A surface that places carboxylates beside nonpolar side chains poses an awkward problem for a binder. Burying the nonpolar groups is favourable, but any charge stripped of water along the way needs a new partner. The largely helical site considered here, on an MmcQ/YjbR family DNA-binding protein, is such a surface, and the binder is a nanobody. The structures and the verdicts on binding are all computed predictions, with no affinity measurements behind them.

Target sequence: MADWYDVARIAAALPETDEQTPRTWRVRKKRIAWERPLRKADLAALGADAPTGDILGVRVSDEGVKLALVADDPAVYFTTPHFDGYPIVLIRLAAIEPDELEELVTEAWLTQAPATLVEKFLADVQ

Starting nanobody: QVQLVESGGGLVQPGGSLRLSCAASGFLFSVYFMYWVRQAPGKGPEWLSHMDPTETLKKYTDSVKGRFTISRDNAKNTLYLQMNSLKPDDTAVYYCVAERVLQPNYYYWGQGTQVTVSS

Co-folded model of the target and the binder:
């Protein structure tokens, strides 16, 4: 099971990724992962099904990927009407395994980082 | 858990072609470096080719360059190796291998598929 320490550790391994605002991670200026508690409108929309505990928002490559994640593992992944049409998935942080979290945050970074930074990083880790 | 299942091997005559597939599951395929490695009887593993997560960067060892083409389809979680102009020296077990970007040099191996090039 993952926690905020795991998110910070994973983000620290990705180039030019920082946490200048607490529990908000950006590659350069682009947000890839952040603490996203449910707001009043989200709670109203989800009703009795609203998840509790810590919630992480993560950028994904497109809305299709978001919907596939939610369909494949609704105990971990969910969304709200606020995010309809946006490539962002919500994660129940206590329900995701650290290795799965690393994969998801890495893909967010690969999607949002400039192409030249991605190419340099992938060449360097080999 | 990472699962890699190779298929498409078999017996082929010299000069022939085969296409190998590697079906991946249990991990986010799009964030892995993917490799083809072969091992001939009595020899060590030979790392033939790989692709990075972006589907564009491809590398080949000299012995297969120009004859083999690696590709991946991240939407289908599948890695491919098109093998043309096969030679008896290409006889080996061919393995699909995965390496996670943030855990370099930690490799997950498939069970392999046999390729035999013989008259």
């Amino acid at each position: 099971m993952a926690d905020w320490y795991d998110v910070a550790r994973i983000a620290a391994a990705l180039p030019e990724t920082d946490e200048q605002t607490p529990r908000t991670w950006r590659v350069r200026k682009k947000r890839i992962a952040w603490e996203r508690p449910l707001r009043k409108a989200d709670l109203a929309a989800l009703g009795a099904d609203a998840p509790t505990g810590d919630i992480l928002g993560v950028r994904v490559s497109d809305e299709g990927v978001k919907l596939a994640l939610v369909a494949d593992d609704p105990a971990v992944y969910f969304t709200t009407p606020h995010f309809d049409g946006y490539p962002i998935v919500l994660i129940r942080l206590a329900a995701i395994e650290p290795d799965e979290l690393e994969e998801l945050v890495t893909e967010a970074w690969l999607t949002q980082a400039p192409a030249t930074l991605v190419e340099k990083f992938l060449a360097d880790v080999q | 858990q990472v699962q890699l299942v190779e298929s498409g091997g078999g017996l082929v005559q010299p000069g022939g072609s085969l296409r190998l597939s590697c079906a991946a599951s249990g991990f986010l395929f799009s964030v892995y470096f993917m490799y083809w490695v072969r091992q001939a009887p009595g020899k060590g593993p030979e790392w033939l080719s790989h692709m990075d997560p972006t589907e564009t960067l491809k590398k080949y060892t000299d012995s297969v360059k120009g004859r083999f083409t690696i590709s991946r389809d991240n939407a289908k979680n599948t890695l491919y190796l098109q093998m043309n102009s096969l030679k008896p020296d290409d006889t080996a077990v061919y393995y699909c291998v995965a390496e996670r970007v943030l855990q370099p040099n930690y490799y997950y191996w498939g069970q392999g598929t046999q390729v035999t090039v013989s008259s």

Residues are numbered sequentially along each chain, without an antibody numbering scheme. In the starting complex, the binder's CDR1 lies mainly against the target's E103 and E107, and CDR2 against its L122 and Q126. CDR3 reaches the target's acidic D99 and E102 and its nonpolar A13, L14 and F121. All changes are made in the binder, and each variant is built on and compared with the best design so far, called the reference.

## Variant 1: F27Y and E99R

In F27→Y + E99→R, the outgoing CDR1 phenylalanine only grazes the target's E103, and the CDR3 glutamate only grazes its Q126. By the model, this variant is more likely to bind, and it becomes the reference.

Y27 remains peripheral, whereas R99 hydrogen-bonds to the backbone of the target's V125. The binder's R100 and Q103 gain packing against the target's E103 and E102, respectively, although its V31 loses the target's L110. The new hydrogen bond and a charge better suited to an acidic site plausibly help, but the two changes are not separated.

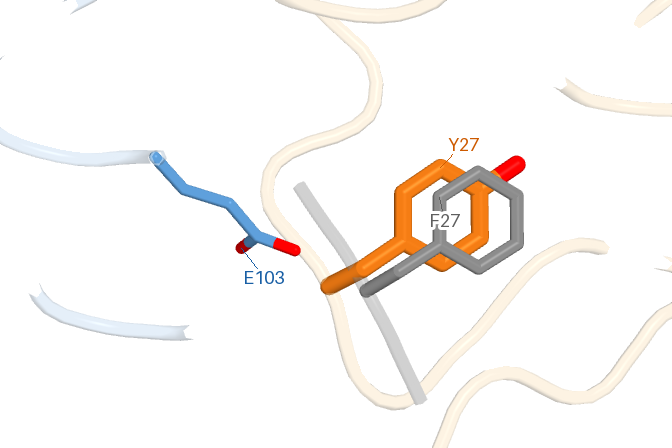
F27→Y is shown beside the target's E103, with the old side chain in gray, the new one in orange and target residues in blue. Here and below, any dashes link polar atoms that lie close in one sampled model; the text follows the consensus of the predictions, so the two can differ.

## Variant 2: R99Y and R100H

R99→Y + R100→H replaces two adjacent CDR3 arginines. The first bonds to the target's V125 backbone, while the second packs against its D99, E102 and E103 and forms salt bridges with the first two. Predicted binding becomes far less likely, and the reference stands.

The model finds no reliable placement for the binder. Tyrosine is neutral and histidine mostly so, which suggests that charge complementarity has been lost.

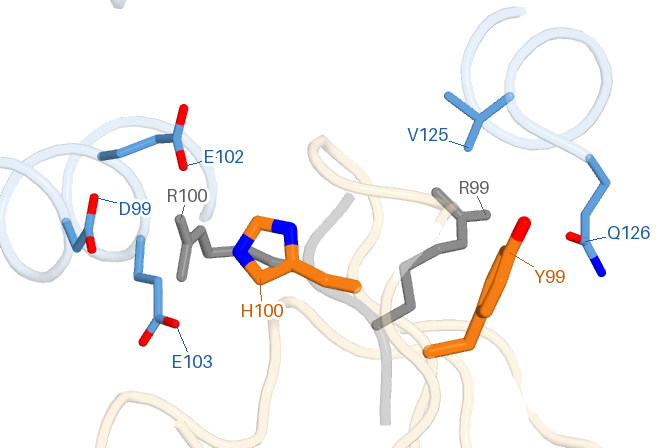
R99→Y + R100→H is shown with the target's D99, E102, E103, V125 and Q126.

## Variant 3: Y27F, L28I and Y106L

Y27→F + L28→I + Y106→L alters one close contact. The binder's L28 packs on the target's E103, L104 and E107 and hydrogen-bonds to E103 through its backbone; Y27 brushes that glutamate, and Y106 has no stable contact. The model rates this variant more likely to bind, so all three changes carry forward.

I28 keeps the backbone bond and the packing on the target's E103 and L104, but not E107. The binder's V31 regains the target's L110, and positions 27 and 106 engage no more than before. Branched isoleucine may seat CDR1 better, though these small shifts do not clearly explain the gain.

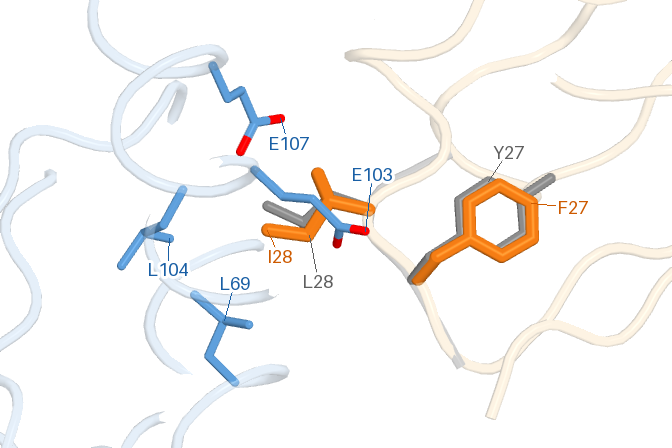
Y27→F + L28→I is shown with the target's L69, E103, L104 and E107.

## Variant 4: V31A and L57S

V31→A + L57→S shrinks a CDR1 valine that packs on the target's E103, T106, E107 and L110, and a CDR2 leucine that skims its Q126. The result is less likely to bind, by the model, and is set aside.

A31 reaches only the target's E103, S57 holds no lasting contact, and the binder's R100 loses a salt bridge that the reference makes with that glutamate. Alanine is probably too small to cover this stretch of helix.

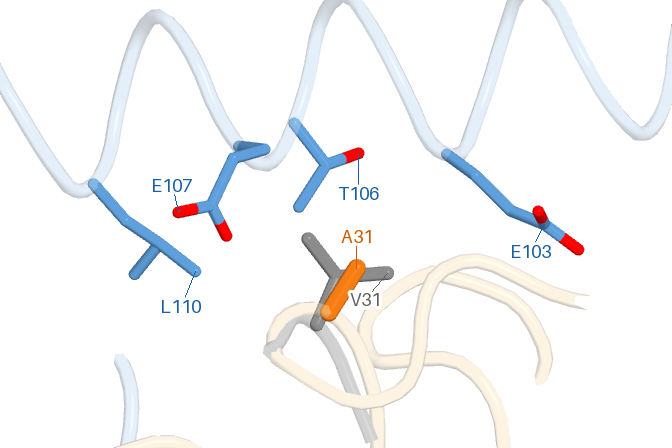
V31→A is shown with the target's E103, T106, E107 and L110.

## Variant 5: F33N, R99G and Q103N

F33→N + R99→G + Q103→N involves three contacts. The binder's F33 rests on the target's L122, V125 and Q126, R99 bonds to the target's V125 backbone, and Q103 packs on and hydrogen-bonds to the target's E102. Binding is judged far less likely by the model, leaving the reference in place.

No dependable pose emerges. Lost aromatic surface, lost charge or a shortened amide could each be responsible.

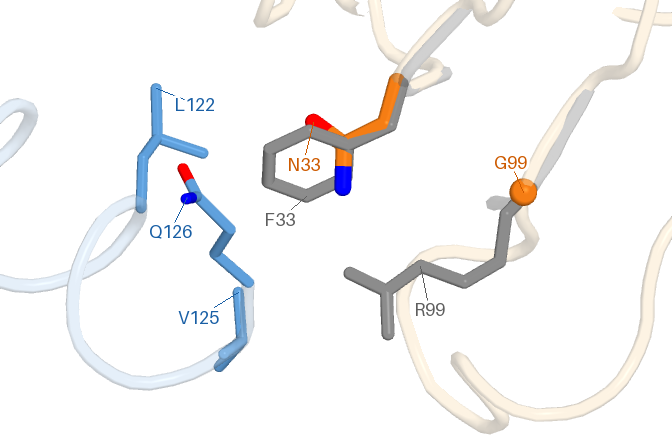
F33→N + R99→G is shown with the target's L122, V125 and Q126, the variant being laid onto the reference's pose.

## Variant 6: F33N and L57M

F33→N + L57→M again replaces the ring lying on the target's L122, V125 and Q126, now together with the leucine at the edge of that glutamine. This variant too is predicted to be far less likely to bind, and it is dropped.

Its docking is uncertain. Since methionine is a mild substitute at a marginal position, suspicion falls on the small, polar asparagine facing nonpolar residues, although it is never tested alone.

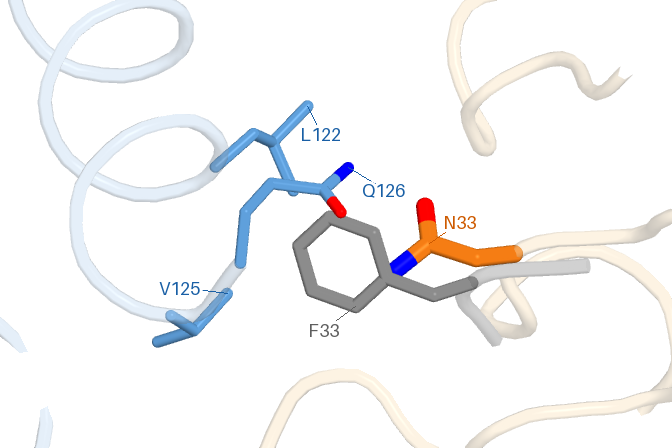
F33→N is shown with the target's L122, V125 and Q126.

## Variant 7: S30P, Y32S and L57E

In S30→P + Y32→S + L57→E, the original serine hydrogen-bonds to the target's E107, the tyrosine bonds to and packs on its E103, and the leucine lightly touches its Q126. The modelled likelihood of binding falls sharply, and nothing is kept.

The model cannot settle on a complex. Proline has no hydrogen to donate and serine lacks tyrosine's reach, so both glutamates probably lose partners, while the binder gains a negative charge.

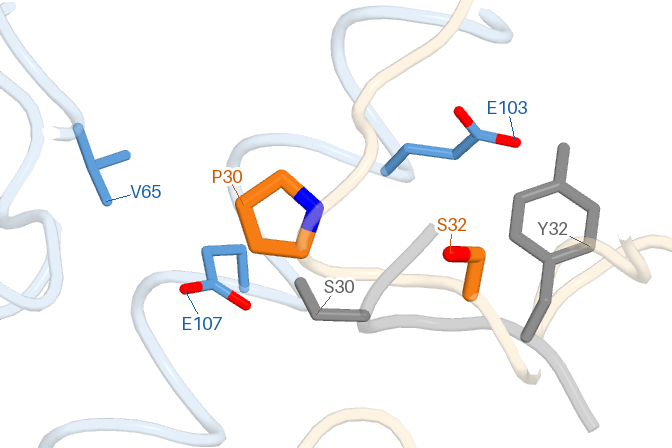
S30→P + Y32→S is shown with the target's V65, E103 and E107.

## Variant 8: V31G and P53A

V31→G + P53→A trims the valine lying across the target's E103, T106, E107 and L110 and the CDR2 proline touching its L122. The reference is retained, as the model finds this variant far less likely to bind.

No trustworthy pose remains. Both changes remove nonpolar surface and add backbone freedom, which may leave two loops poorly organized.

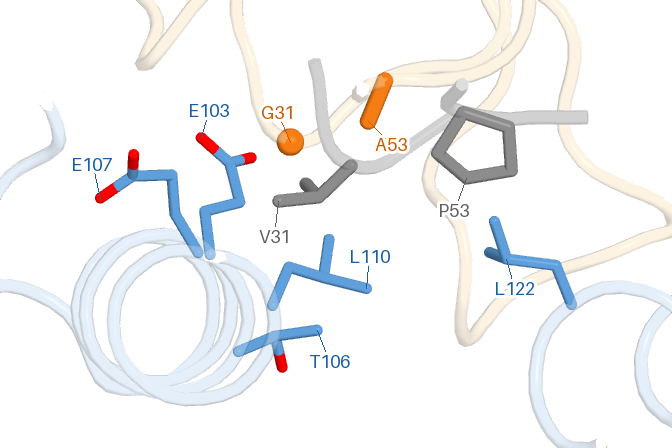
V31→G + P53→A is shown with the target's E103, T106, E107, L110 and L122.

## Variant 9: R100K and Q103R

R100→K + Q103→R adds a positive charge to CDR3. In the reference, R100 packs on and forms salt bridges with the target's D99, E102 and E103, and Q103 hydrogen-bonds to the target's E102. By the model, the variant is far less likely to bind, and it goes no further.

K100 keeps salt bridges to the target's E102 and E103 and bonds to its D99 backbone, but packs only on E103. R103 pairs with the target's D99 and E102, yet also approaches its R9. Repulsion there, together with lysine's reduced packing, may outweigh the new ion pairs.

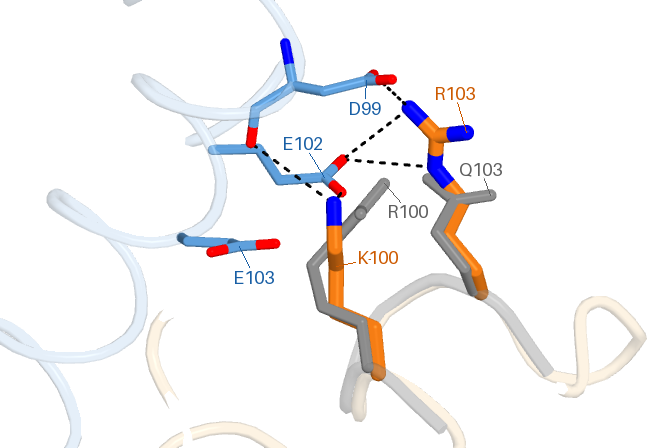
R100→K + Q103→R is shown with the target's D99, E102 and E103.

## Variant 10: Y32P and R100G

Y32→P + R100→G replaces the tyrosine bonded to the target's E103 and the arginine spanning its D99, E102 and E103. The computed prospect of binding is far poorer, so the reference holds.

The binder has no well-defined position. Neither new side chain can partner a carboxylate, and either could disturb its loop.

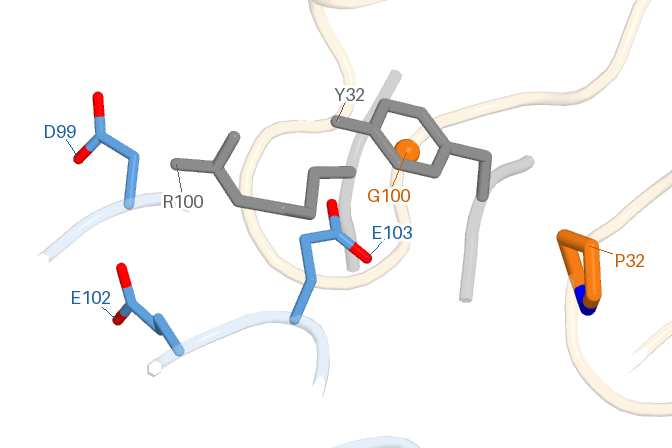
Y32→P + R100→G is shown with the target's D99, E102 and E103.

## Variant 11: F27V, I28P and R100I

With F27→V + I28→P + R100→I, the outgoing phenylalanine skirts the target's E103, the isoleucine bonds to E103 through its backbone and packs on E103 and L104, and the arginine engages the acidic cluster. The model considers binding far less likely and the variant is discarded.

No convincing complex is found. Proline lacks a backbone NH and isoleucine cannot form salt bridges, so two polar anchors are probably lost together.

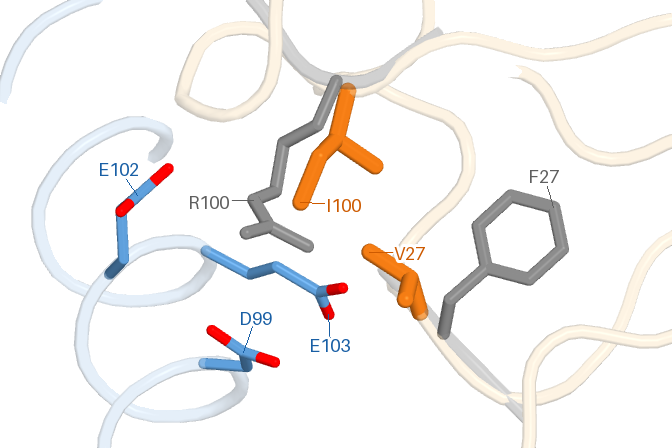
F27→V + R100→I is shown with the target's D99, E102 and E103, the variant being laid onto the reference's pose.

## Variant 12: S30G and V31I

S30→G + V31→I removes the hydroxyl bonded to the target's E107 and enlarges the valine on its E103, T106, E107 and L110. This pair leaves the nanobody less likely to bind, by the model, and is not adopted.

I31 touches the same four residues, while G30 loses the hydrogen bond and just reaches the target's L110. The binder's R100 also stops packing on the target's D99 and E102. The missing bond may be the cost, or the extra bulk may nudge the binder out of position.

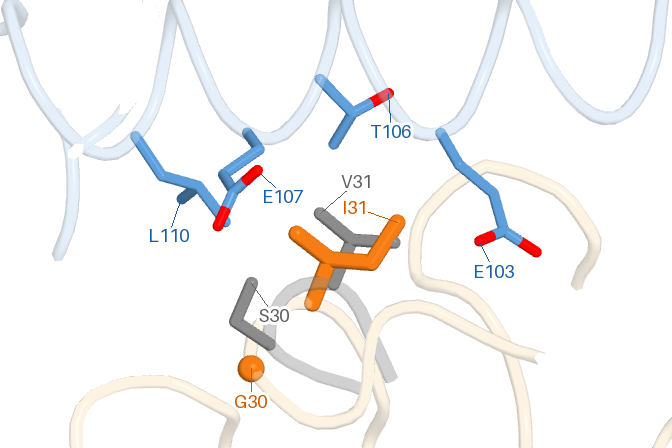
S30→G + V31→I is shown with the target's E103, T106, E107 and L110.

## Variant 13: R100K, N105G and L106E

R100→K + N105→G + L106→E alters the arginine on the target's D99, E102 and E103, plus two CDR3 residues without persistent contacts. Binding is predicted to be less likely, and the reference stays.

K100 forms salt bridges with the target's E102 and E103 but loses D99, and the other two positions remain unengaged. As in variant 9, lysine seems to cover the cluster less fully than arginine's broad guanidinium group, though the new glycine and glutamate may also contribute.

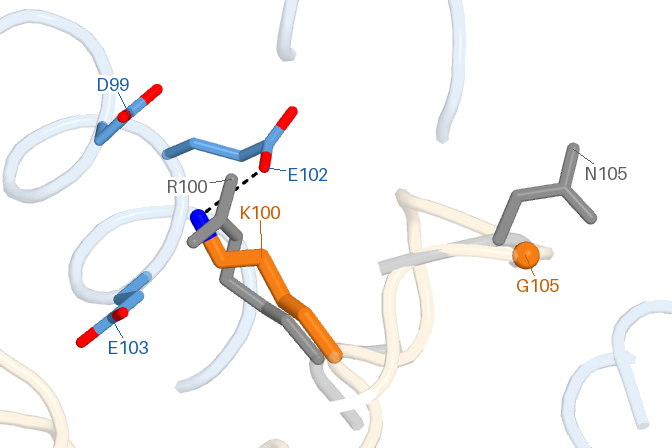
R100→K + N105→G is shown with the target's D99, E102 and E103.

## Variant 14: V101G and Q103V

V101→G + Q103→V replaces a CDR3 valine resting on the target's F121 and the glutamine bonded to its E102. The variant is rejected, being far less likely to bind according to the model.

Its pose is unresolved. Glycine offers the aromatic ring no side chain and valine offers the carboxylate no donor, so the loop plausibly loses both kinds of contact.

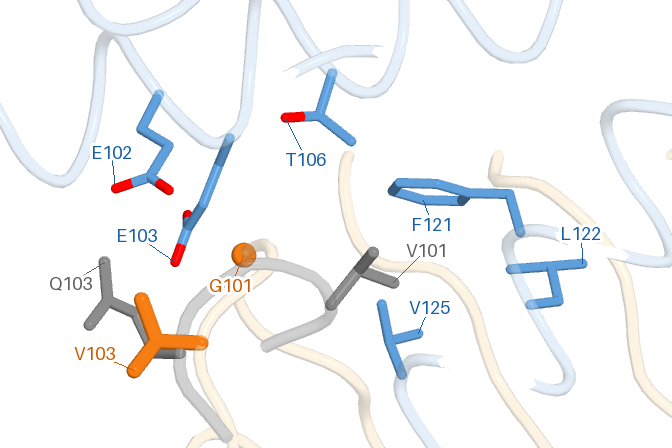
V101→G + Q103→V is shown with the target's E102, E103, T106, F121, L122 and V125.

## Variant 15: F27L and E55G

F27→L + E55→G concerns a phenylalanine that grazes the target's E103 and a CDR2 glutamate with no consistent contact. By the model, binding becomes more likely, and this variant takes over as the reference.

Neither position gains a contact, and the binder's R100 loses its salt bridge with the target's E103, so the contacts do not explain the gain. Removing a negative charge may help against an acidic target, or glycine may ease the CDR2 turn.

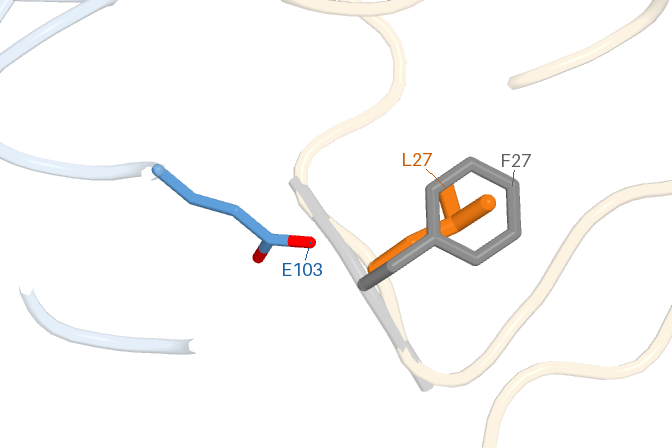
F27→L is shown with the target's E103.

## Variant 16: V31A and P53I

V31→A + P53→I shortens the valine on the target's E103, T106, E107 and L110 and replaces the proline on its L122. The model makes this variant far less likely to bind, and neither change survives.

No clear binding mode appears. The penalty exceeds that of variant 4, which also has A31, hinting that proline's shape matters, although the reference and the accompanying changes differ.

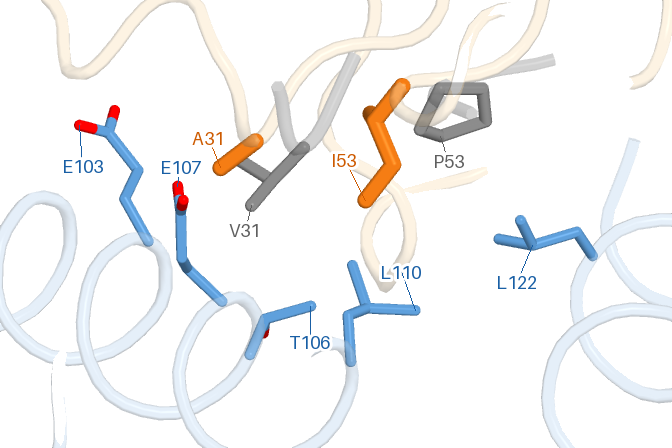
V31→A + P53→I is shown with the target's E103, T106, E107, L110 and L122.

## Variant 17: F33L, D52E and L102I

F33→L + D52→E + L102→I makes three conservative changes. F33 lies on the target's L122, V125 and Q126, D52 on its L122, and L102 on its A13, L14, E102 and F121. The combination is far less likely to bind, by the model, so the reference is unchanged.

The binder cannot be placed with confidence. Because each residue keeps its broad chemical character, the loss suggests a need for precise shape at one or more of these positions.

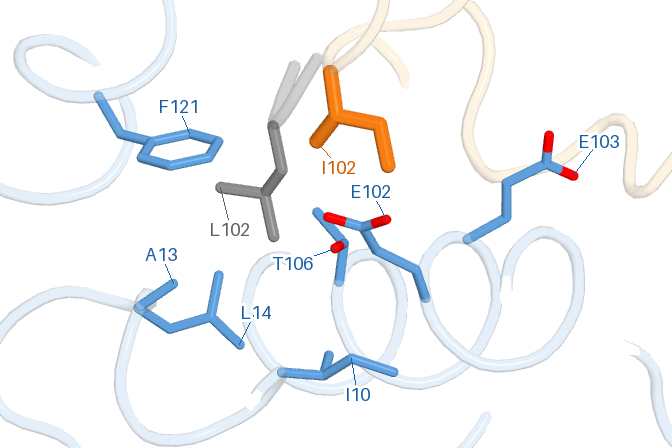
L102→I is shown with the target's I10, A13, L14, E102, E103, T106 and F121.

## The resulting design

The best design is variant 15, which differs from the start by F27→L + L28→I + E55→G + E99→R + Y106→L. Its interface is confidently modelled, and it is predicted to be far more likely to bind than the starting nanobody.

Final nanobody: QVQLVESGGGLVQPGGSLRLSCAASGLIFSVYFMYWVRQAPGKGPEWLSHMDPTGTLKKYTDSVKGRFTISRDNAKNTLYLQMNSLKPDDTAVYYCVARRVLQPNLYYWGQGTQVTVSS

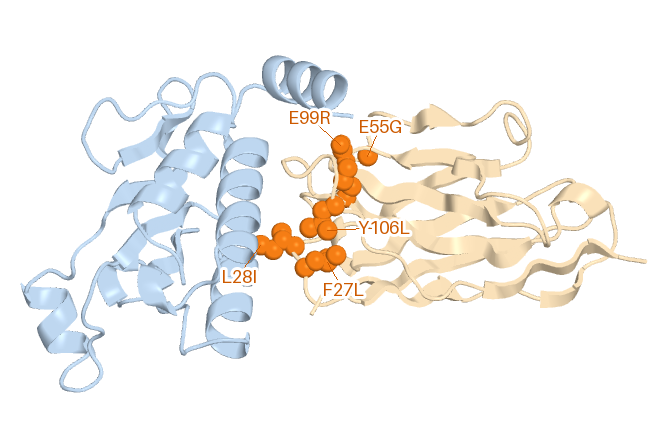
The final complex is shown with the target in pale blue, the binder in pale orange and the side chains that differ from the start as orange spheres.

Although no change is tested alone, the predictions favor a binder that answers each part of this site in kind. The target's acidic helix is best met by arginine at binder position 100, facing D99 and E102, and by neutral hydrogen-bond donors: S30 for the target's E107, Y32 for its E103 and Q103 for its E102. Isoleucine at binder position 28 and valine at 31 supply compact packing along the same helix.

On the nonpolar side, the predictions favor the binder's aromatic F33 and rigid P53 against the target's L122, and its aliphatic V101 and L102 around the target's F121, with R99 reaching the target's V125 backbone. They disfavor shrinking these side chains, introducing proline among the CDR1 contacts, replacing R100 even with lysine, and placing a positive charge near the target's R9. The most promising room for variation lies at peripheral binder positions such as 27, 55 and 106, preferably without adding negative charge.